# Antibody Fv mutations at an archaeal TATA-box-binding protein

The starting design was an antibody Fv set against strands and loops of TATA-box-binding protein from a Hadesarchaea archaeon.

Target: MVVSVTYEGTKFNLEKLATIDGTRYDSENFPGVVYKSELPRAAFLIFSSGKMNCVGVKSIEDAKLAIKRLTRKLRPAW

Starting design: VH: EVHLQQSGPELVKPGASVKMSCKTSGYDFLEYSMHWMKQSHGKSLEWIGGIYPIYGYGTYNQKFKVRATLTVGRSSSTAYMDLRSLTSEDSAVYYCVRGELPGDYGFDVWGAGTTVTVSS VL: DIVLTQSPGSLTVSLGQRATISCRASESKKNGWGNDVHWYQQKPGQSPKLLIYRASKLAFGIPARFNGSGSGTDFALTINPVEADDVATYFCQQDYNFIETFGGGTKLEIK

Co-folded model of the target and the binder:
Amino acid sequence: MVVSVTYEGTKFNLEKLATIDGTRYDSENFPGVVYKSELPRAAFLIFSSGKMNCVGVKSIEDAKLAIKRLTRKLRPAW
Amino acid sequence: EVHLQQSGPELVKPGASVKMSCKTSGYDFLEYSMHWMKQSHGKSLEWIGGIYPIYGYGTYNQKFKVRATLTVGRSSSTAYMDLRSLTSEDSAVYYCVRGELPGDYGFDVWGAGTTVTVSS
Amino acid sequence: DIVLTQSPGSLTVSLGQRATISCRASESKKNGWGNDVHWYQQKPGQSPKLLIYRASKLAFGIPARFNGSGSGTDFALTINPVEADDVATYFCQQDYNFIETFGGGTKLEIK
């Protein structure tokens, strides 16, 4: 399933996010940071605009958990 | 059953454009990426580009970037490729191919291909 | 740009024997995702079919006689035992910083 989140009034520093383990970023080839979660299994597409897509989760409960965990990881790079 | 239905063969003259389609079924179109591959007769595969239907962004092989445009119709679950300024070197089979996010799981479902023939 | 070099270009084996196909990447870049290759089979007149992903994992419905191995820049596909149905061209492929690259292919024939 796909779950979209937007952090109102927030911009992500993608270069800072790319220093976090499990991220992939190359601004010449893709405008967002891709992050792979293993538990629960999910992929995240994270954009400087504050938009984030959680893809491949099995339930809304798992999506909420994965988003919460990732949001905690992202805070130092806001 | 996951299926990628590609549009029919194209016979065109040099300098023309073609727009080919890839209609998907049997899966959530927004959960996967869609890619386009070129294969000239007897040769290897060449990646043209990929698109993420969830927001419509395309990433391109630099060789094709100025002549190829990837788009999607989300409501129709259909991917498109517009290839412009064709030459005889563009005569090939073109595949649409499904990729899994985050993008390191390979390409698990392939269309049957659209044959493009460019002749004078 | 990354280059994937397959060897050999063609291979002829007897039924029941082992076939090994090599794929070498020109670069390896650490980014938390690895540089693992994927393997495809293409029979004459057909679309490619995913055999192995992330170097060593069997794709859905692929028989266990197909085996992938390797890491870094050196990867291999092993078919053991080779069956008549395996006559095809085999390609390796890699995602490297969102860019997709294929090897030149290896044609497998049965004597």
């Amino acid at each position: 399933m796909v779950v979209s989140v937007t952090y109102e009034g927030t911009k992500f520093n993608l270069e800072k996010l790319a220093t976090i383990d499990g991220t992939r970023y190359d601004s010449e080839n893709f405008p967002g940071v891709v992050y792979k979660s293993e538990l629960p299994r999910a992929a995240f597409l994270i954009f400087s605009s504050g938009k984030m897509n959680c893809v491949g989760v099995k339930s809304i409960e798992d999506a909420k958990l994965a988003i919460k965990r990732l949001t905690r990881k992202l805070r130092p790079a806001w | 059953e996951v299926h990628l239905q590609q549009s029919g063969p194209e016979l065109v003259k040099p300098g023309a454009s073609v727009k080919m389609s890839c209609k998907t079924s049997g899966y959530d179109f927004l959960e996967y990426s869609m890619h386009w591959m070129k294969q000239s007769h007897g040769k290897s595969l060449e990646w043209i580009g990929g698109i993420y239907p969830i927001y419509g962004y395309g990433t391109y092989n630099q060789k094709f970037k100025v002549r190829a445009t990837l788009t999607v119709g989300r409501s129709s679950s259909t991917a498109y490729m517009d290839l412009r300024s064709l030459t005889s070197e563009d005569s090939a089979v073109y595949y649409c191919v499904r990729g899994e996010l985050p993008g390191d799981y390979g390409f698990d479902v392939w269309g049957a291909g659209t044959t493009v023939t460019v002749s004078s | 740009d990354i280059v994937l070099t397959q060897s050999p270009g063609s291979l002829t084996v007897s039924l029941g024997q082992r076939a090994t196909i090599s794929c070498r990447a020109s670069e390896s870049k650490k980014n938390g995702w690895g540089n693992d290759v994927h393997w495809y089979q293409q029979k004459p007149g057909q679309s490619p079919k995913l055999l192995i992903y992330r170097a060593s994992k069997l794709a859905f419905g692929i028989p266990a006689r197909f085996n992938g191995s390797g890491s870094g820049t050196d990867f291999a596909l092993t078919i053991n035992p080779v069956e008549a149905d395996d006559v095809a061209t085999y390609f390796c492929q890699q995602d490297y910083n969102f860019i997709e690259t294929f090897g030149g292919g290896t044609k497998l024939e049965i004597k």

Heavy-chain (HC) and light-chain (LC) residues are numbered sequentially along each chain; residues without a chain label are the target's. All structures and binding effects here are computed predictions, not experimental findings.

HC CDR-H1 lay against target Met1, Val2 and Val55, while CDR-H2 covered Phe30 and Phe47. CDR-H3 formed salt bridges with Lys36 and Arg41, and LC CDR-L1 and CDR-L3 met the loop around Arg24. Each mutant was built on, and compared with, the best design so far, called the template.

## 1. HC Tyr57His/Leu101Ile

Once HC Tyr57His/Leu101Ile was made, the predicted interaction strengthened, and this mutant became the template. In CDR-H2, HC His57 gave up the tyrosine's packing against target Phe30 and Pro31. In CDR-H3, HC Ile101 touched Val55 as the leucine had. These contacts did not explain the gain, and neither mutation could be credited alone.

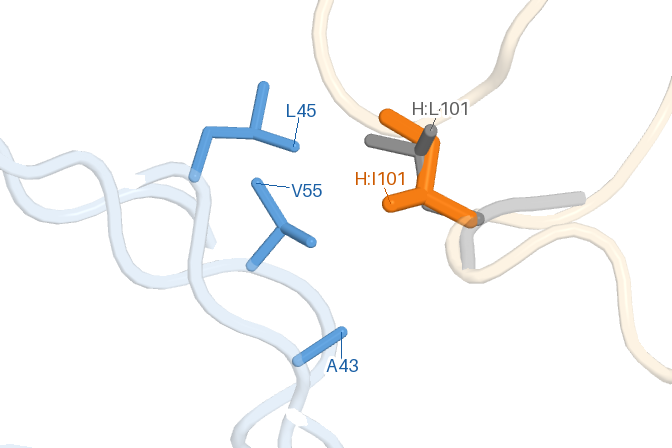
HC Leu101Ile, with the old side chain gray, the new one orange, and target Ala43, Leu45 and Val55 blue. Only one of the repeated predictions is pictured each time, with dashes for its possible hydrogen bonds; a bond that most other predictions lack is treated as absent in the text.

## 2. HC Ile101Leu, LC Asn31His/Arg54Tyr/Ile99His

Mutant HC Ile101Leu with LC Asn31His/Arg54Tyr/Ile99His had far lower predicted affinity than the template. No reliable binding arrangement emerged. The mutations altered side chains resting on target Val55 and Asn29, changed a marginal CDR-L1 contact and removed a positive charge near Lys36, but their effects could not be separated.

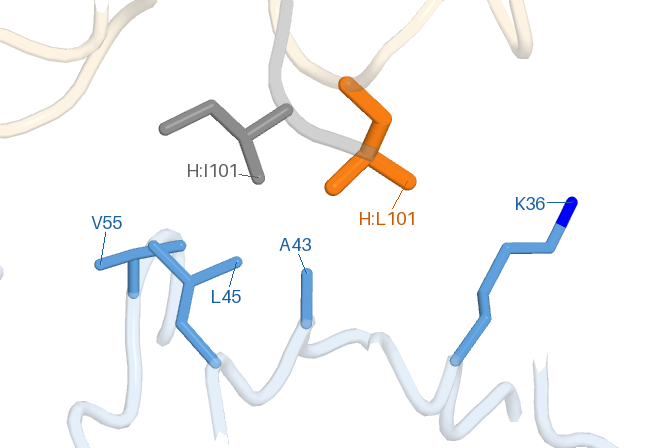
HC Ile101Leu with target Lys36, Ala43, Leu45 and Val55.

## 3. LC Phe98Gln

The model indicated that LC Phe98Gln weakened the interface. The CDR-L3 phenylalanine had nestled among target Arg24, Tyr25, Asp26, Asn29, Phe30 and Val34. Glutamine retained only Phe30, and LC Asn97 lost its backbone hydrogen bond to Asn29. A flexible polar side chain probably filled this site less well than a flat ring.

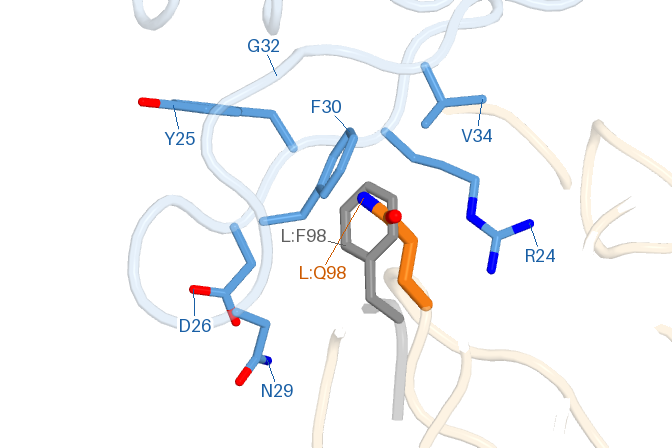
LC Phe98Gln with target Arg24, Tyr25, Asp26, Asn29, Phe30 and Val34.

## 4. HC Thr59Ala

Swapping in HC Thr59Ala left predicted binding about the same, so the template stayed. Alanine could not reproduce the CDR-H2 threonine's hydrogen bond to the target Asn29 backbone and only grazed that residue, while HC Ile101 gained contact with Leu45. The bond seemed dispensable, or its loss was offset.

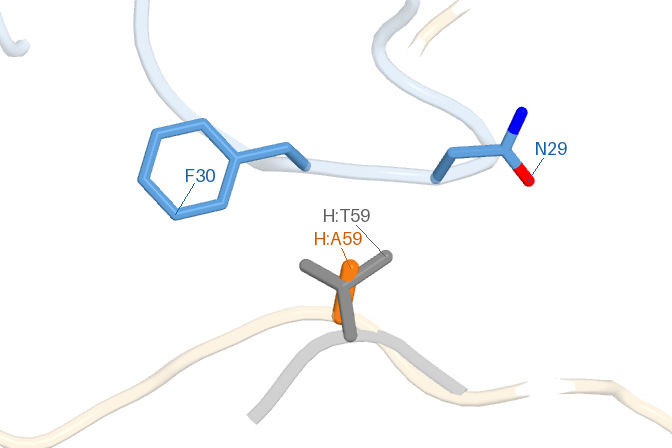
HC Thr59Ala with target Asn29 and Phe30.

## 5. HC Ile54Val/Gly103Glu

HC Ile54Val/Gly103Glu appeared to boost predicted binding and was carried forward. The smaller HC Val54 kept target Asn53 and traded Val2 for Val55. HC Glu103 made no lasting contact where glycine had brushed Arg24, but nearby HC Tyr105 gained packing and a hydrogen bond with Lys36. Either a better fit on the strands or extra negative charge near basic residues may have helped.

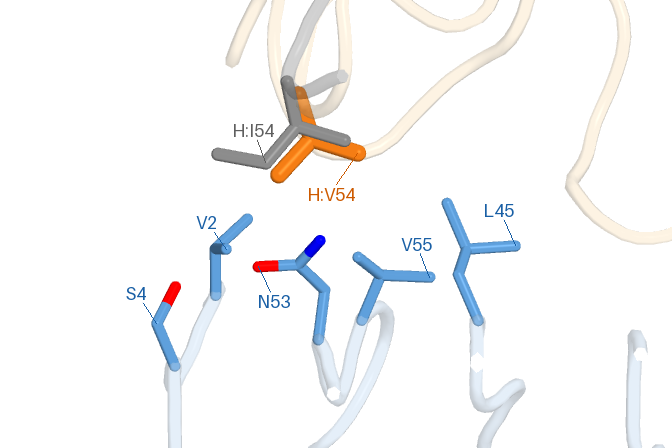
HC Ile54Val with target Val2, Leu45, Asn53 and Val55.

## 6. HC Asp104Leu/Tyr105Trp

With HC Asp104Leu/Tyr105Trp in place, the predicted interaction was severely undermined. The model could not place the Fv with confidence. In the template, these CDR-H3 residues had supplied a salt bridge and a hydrogen bond to target Lys36, plus packing on Arg41. Greasy replacements plausibly suited this charged patch poorly, although neither was tested alone.

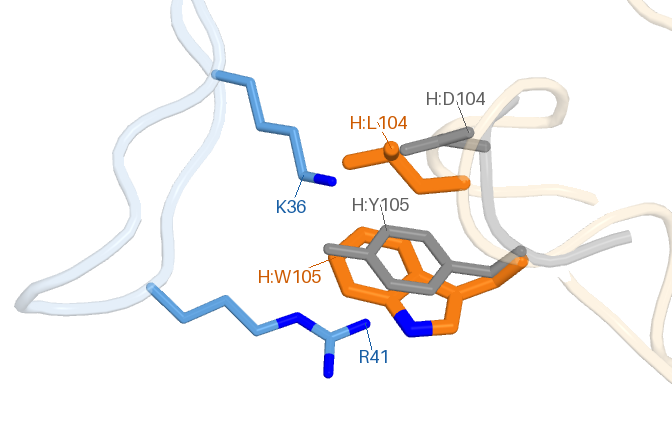
HC Asp104Leu/Tyr105Trp laid onto the template's pose, with target Lys36 and Arg41.

## 7. LC Asn31Glu

Mutant LC Asn31Glu was similar to the template in predicted affinity and was not adopted. Both side chains merely skimmed target Thr23 and Arg24 from CDR-L1. The added acid formed no salt bridge, suggesting that being near an arginine was not enough.

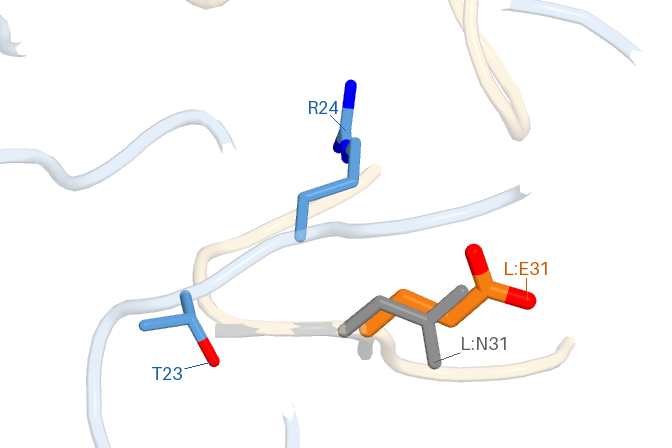
LC Asn31Glu with target Thr23 and Arg24.

## 8. LC Trp33Glu

According to the model, LC Trp33Glu left binding strength roughly intact, and the template was retained. The CDR-L1 tryptophan's packing on target Arg24, Val34 and Lys36 vanished, and HC Ile101 and HC Tyr105 also lost packing. However, HC Pro102 reached Val34 and HC Asp104 formed a salt bridge with Arg24, so CDR-H3 may have compensated.

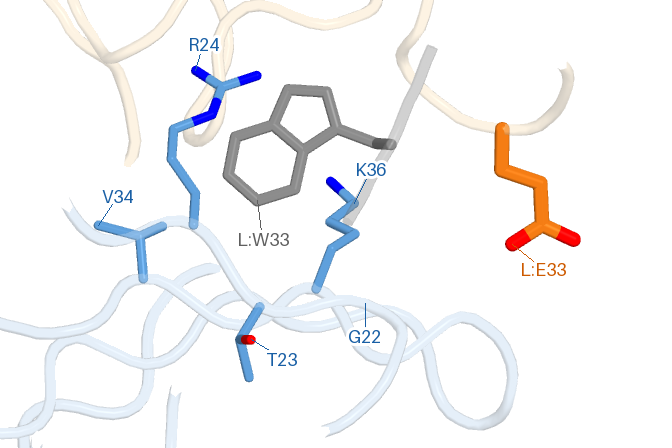
LC Trp33Glu with target Arg24, Val34 and Lys36.

## 9. LC Phe98Arg

Swapping in LC Phe98Arg gave a weaker predicted binder. Like glutamine, arginine held on to target Phe30 alone, and it brought positive charge to a site bordered by Arg24. Elsewhere, HC Glu100 replaced HC Asp104 as the partner of Lys36. Loss of the ring's broad packing was again the likely cost.

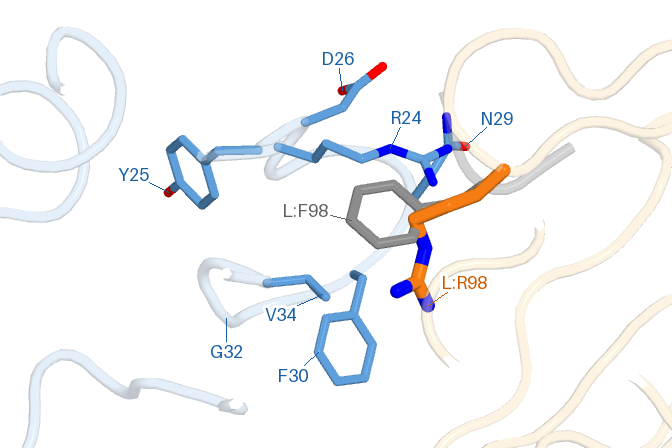
LC Phe98Arg with target Arg24, Asp26, Phe30 and Val34.

## 10. LC Phe98Tyr

LC Phe98Tyr appeared to compromise predicted binding. Tyrosine preserved most of the ring's contacts and added a hydrogen bond to the target Arg24 backbone, but no longer packed on Tyr25. Accommodating the hydroxyl may have shifted the ring or cost more in lost hydration than the bond repaid. Being aromatic was apparently not sufficient.

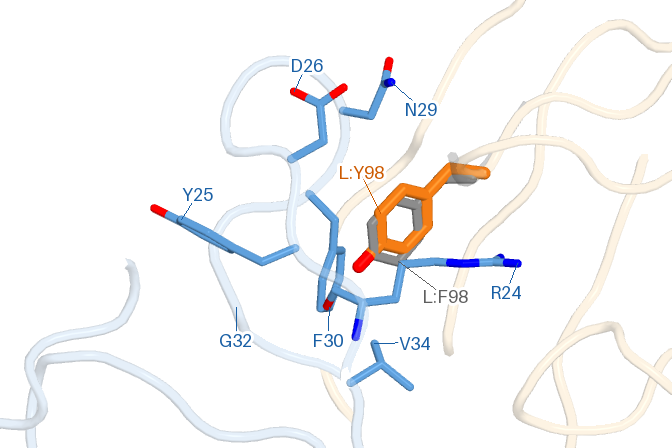
LC Phe98Tyr with target Arg24, Tyr25, Asn29, Phe30 and Val34.

## 11. HC Tyr105Gln, LC Trp33Asp/Asn35Asp/Phe98Pro

Once HC Tyr105Gln and LC Trp33Asp/Asn35Asp/Phe98Pro were introduced, predicted binding fell sharply. No dependable pose remained. Aromatic side chains facing target Arg24, Val34, Lys36 and Arg41 had been removed together, and a peripheral CDR-L1 asparagine had become acidic. Earlier results made the loss of LC Phe98 a likely contributor, without isolating it.

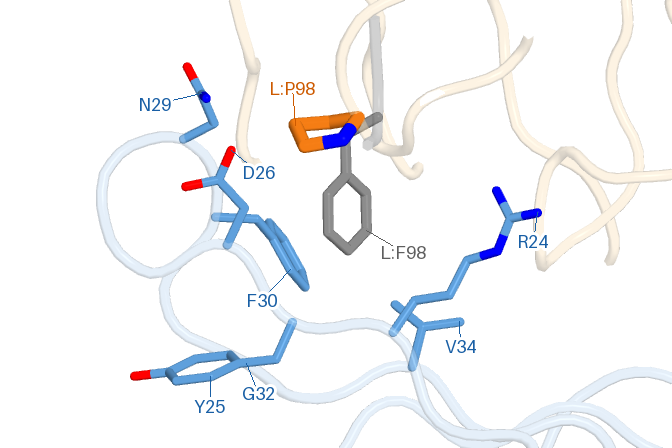
LC Phe98Pro with target Arg24, Tyr25, Asn29, Phe30 and Val34.

## 12. HC Leu30Met/Pro102Glu, LC Asn31Ile/Trp33Glu

Mutant HC Leu30Met/Pro102Glu with LC Asn31Ile/Trp33Glu had much lower predicted affinity. HC Glu102 formed a salt bridge with target Arg41, whereas the proline had rested on Lys36. HC Glu103 took over Lys36 from HC Asp104, and HC Ile101 left Val55. HC Met30 stayed marginal, and neither new LC residue held a contact. Since LC Trp33Glu alone had been tolerated, losing the proline's hold on CDR-H3 shape was one possible cause.

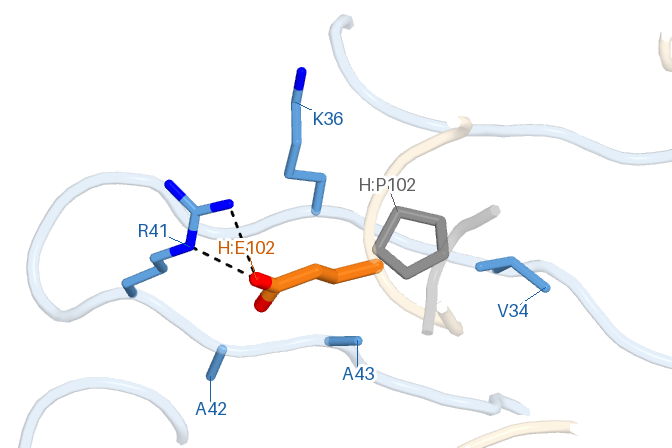
HC Pro102Glu with target Val34, Lys36, Arg41 and Ala43.

## 13. HC Tyr105Asp

The model indicated that HC Tyr105Asp strengthened the interface, making this the new template. Aspartate exchanged the tyrosine's packing and hydrogen bonding for a salt bridge with target Arg41. Arg24 changed partners, leaving LC Asp95 for HC Asp104 and gaining a hydrogen bond from the LC Gly32 backbone. Charge pairing across this basic patch seemed to outweigh the lost aromatic surface.

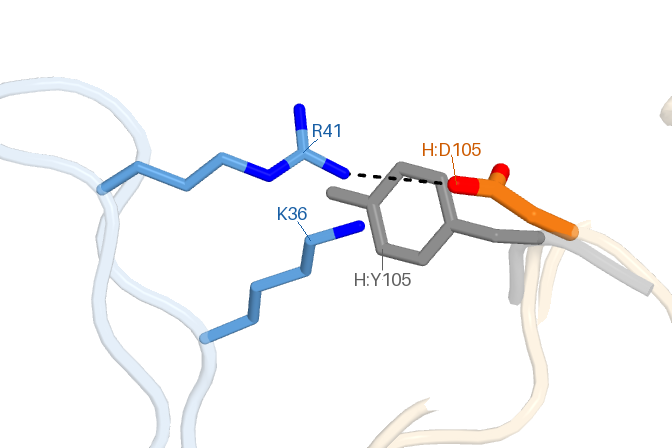
HC Tyr105Asp with target Lys36 and Arg41.

## 14. LC Gly34Ser

Swapping in LC Gly34Ser gave an about equally good predicted binder, and the template was unchanged. The CDR-L1 glycine had no persistent target contact, and serine only brushed Arg24, probably too lightly to matter.

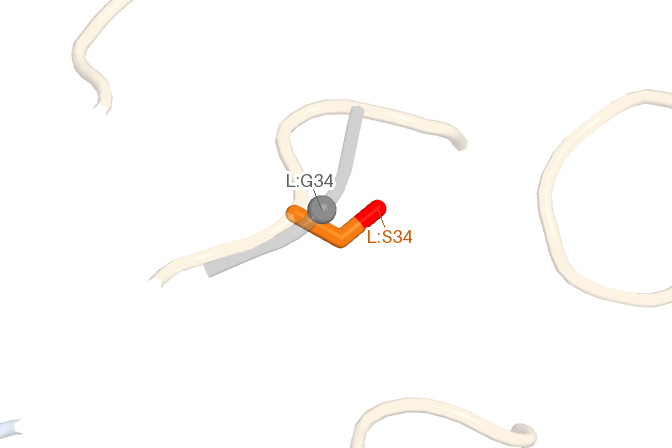
LC Gly34Ser, with no target residue close enough to be drawn.

## 15. HC Leu30Met/Glu31Asp/Pro53Ala/Phe107Leu

HC Leu30Met/Glu31Asp/Pro53Ala/Phe107Leu appeared to boost predicted binding and became the template. In CDR-H1, the shorter HC Asp31 kept the hydrogen bond to the target Met1 backbone and added one to the Gly56 backbone. HC Met30 still only grazed Val2 and Val55, while HC Ala53 and HC Leu107, like their predecessors, stayed off the target. The added bond was a plausible explanation, but indirect effects on loop shape could not be excluded.

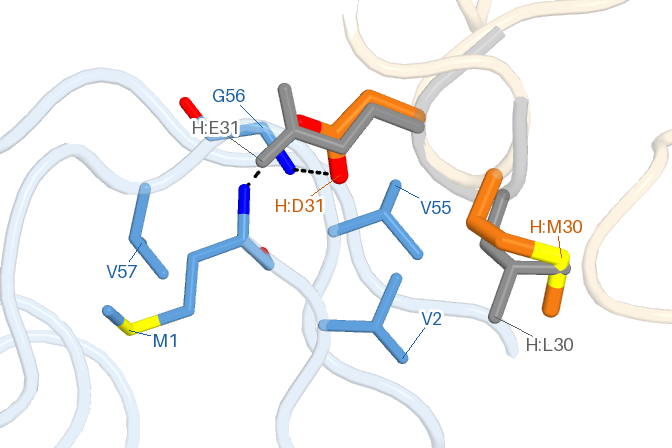
HC Leu30Met/Glu31Asp with target Met1, Val2, Val55 and Gly56.

## 16. HC Asp31Ile/Thr59Gln, LC Trp33Asp/Asn97Tyr

After HC Asp31Ile/Thr59Gln and LC Trp33Asp/Asn97Tyr were made, the predicted interaction was much weaker. HC Ile31 packed on target Val55 and Gly56 but could not supply the aspartate's hydrogen bonds, and HC Gln59 touched Phe30 instead of bonding to Asn29. LC Asp33 lost the packing on Arg24 and Tyr25, and LC Tyr97 that on Asp26. The bridge from HC Asp104 to Lys36 also broke. These losses probably added up.

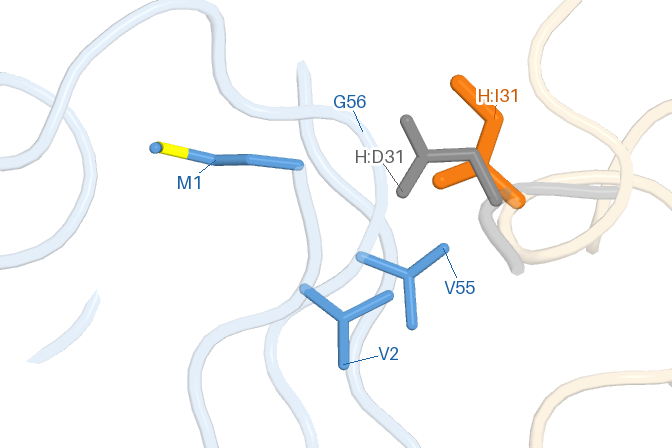
HC Asp31Ile with target Met1, Val2, Val55 and Gly56.

## 17. HC Tyr52Ser, LC Phe98Ser

Mutant HC Tyr52Ser with LC Phe98Ser fell far below the template in predicted affinity. The CDR-H2 tyrosine had covered target Phe30 and Leu45, whereas serine scarcely reached Leu45. LC Ser98 offered a hydrogen bond to Arg24 in place of extensive packing, and Arg24 lost its links to HC Asp104 and LC Gly32. Removing both rings likely left the hydrophobic surface around Phe30 poorly covered.

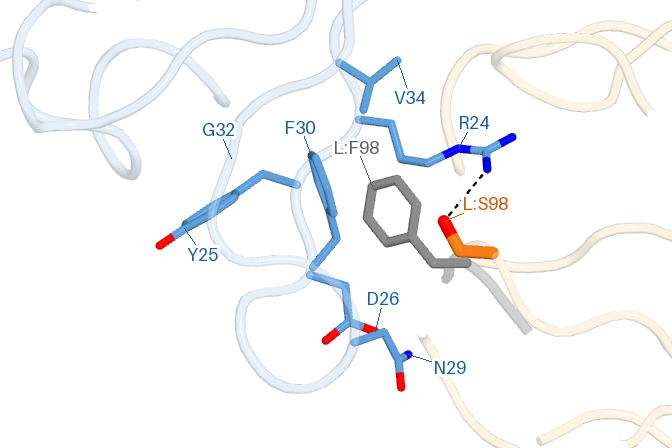
LC Phe98Ser with target Arg24, Tyr25, Asn29, Phe30 and Val34.

## The resulting design and the target's preferences

Mutant 15 was the best overall, with a confidently modelled interface and far better predicted binding than the start. It carried HC Leu30Met/Glu31Asp/Pro53Ala/Ile54Val/Tyr57His/Leu101Ile/Gly103Glu/Tyr105Asp/Phe107Leu and an unchanged LC.

Final design: VH: EVHLQQSGPELVKPGASVKMSCKTSGYDFMDYSMHWMKQSHGKSLEWIGGIYAVYGHGTYNQKFKVRATLTVGRSSSTAYMDLRSLTSEDSAVYYCVRGEIPEDDGLDVWGAGTTVTVSS VL: DIVLTQSPGSLTVSLGQRATISCRASESKKNGWGNDVHWYQQKPGQSPKLLIYRASKLAFGIPARFNGSGSGTDFALTINPVEADDVATYFCQQDYNFIETFGGGTKLEIK

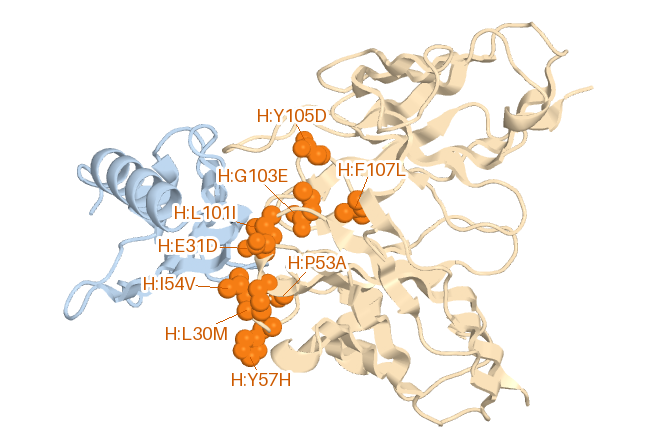
The final complex, with the target pale blue, the binder pale orange, and side chains differing from the start as orange spheres.

The predictions favored phenylalanine at LC 98, set between the target's Arg24 loop and Val34; even tyrosine fared worse. They also favored acids facing the basic patch, with HC Glu100 and HC Asp105 on Arg41 and HC Asp104 on Arg24 and Lys36. Among these, only HC Asp105 was tested by a single mutation.

With less direct support, the preferred design used aromatic HC Tyr52 and HC Tyr55 around target Phe30, branched HC Val54 and HC Ile101 on Val55, proline at HC 102, and a short hydrogen-bonding HC Asp31 at the Met1 and Gly56 backbones. HC Thr59, LC Asn31, LC Trp33 and LC Gly34 each tolerated the single substitution tried.

The predictions argued against replacing LC Phe98, putting hydrophobic side chains at HC 104 and HC 105 together, or stripping several established contacts at once in exchange for an isolated new bond.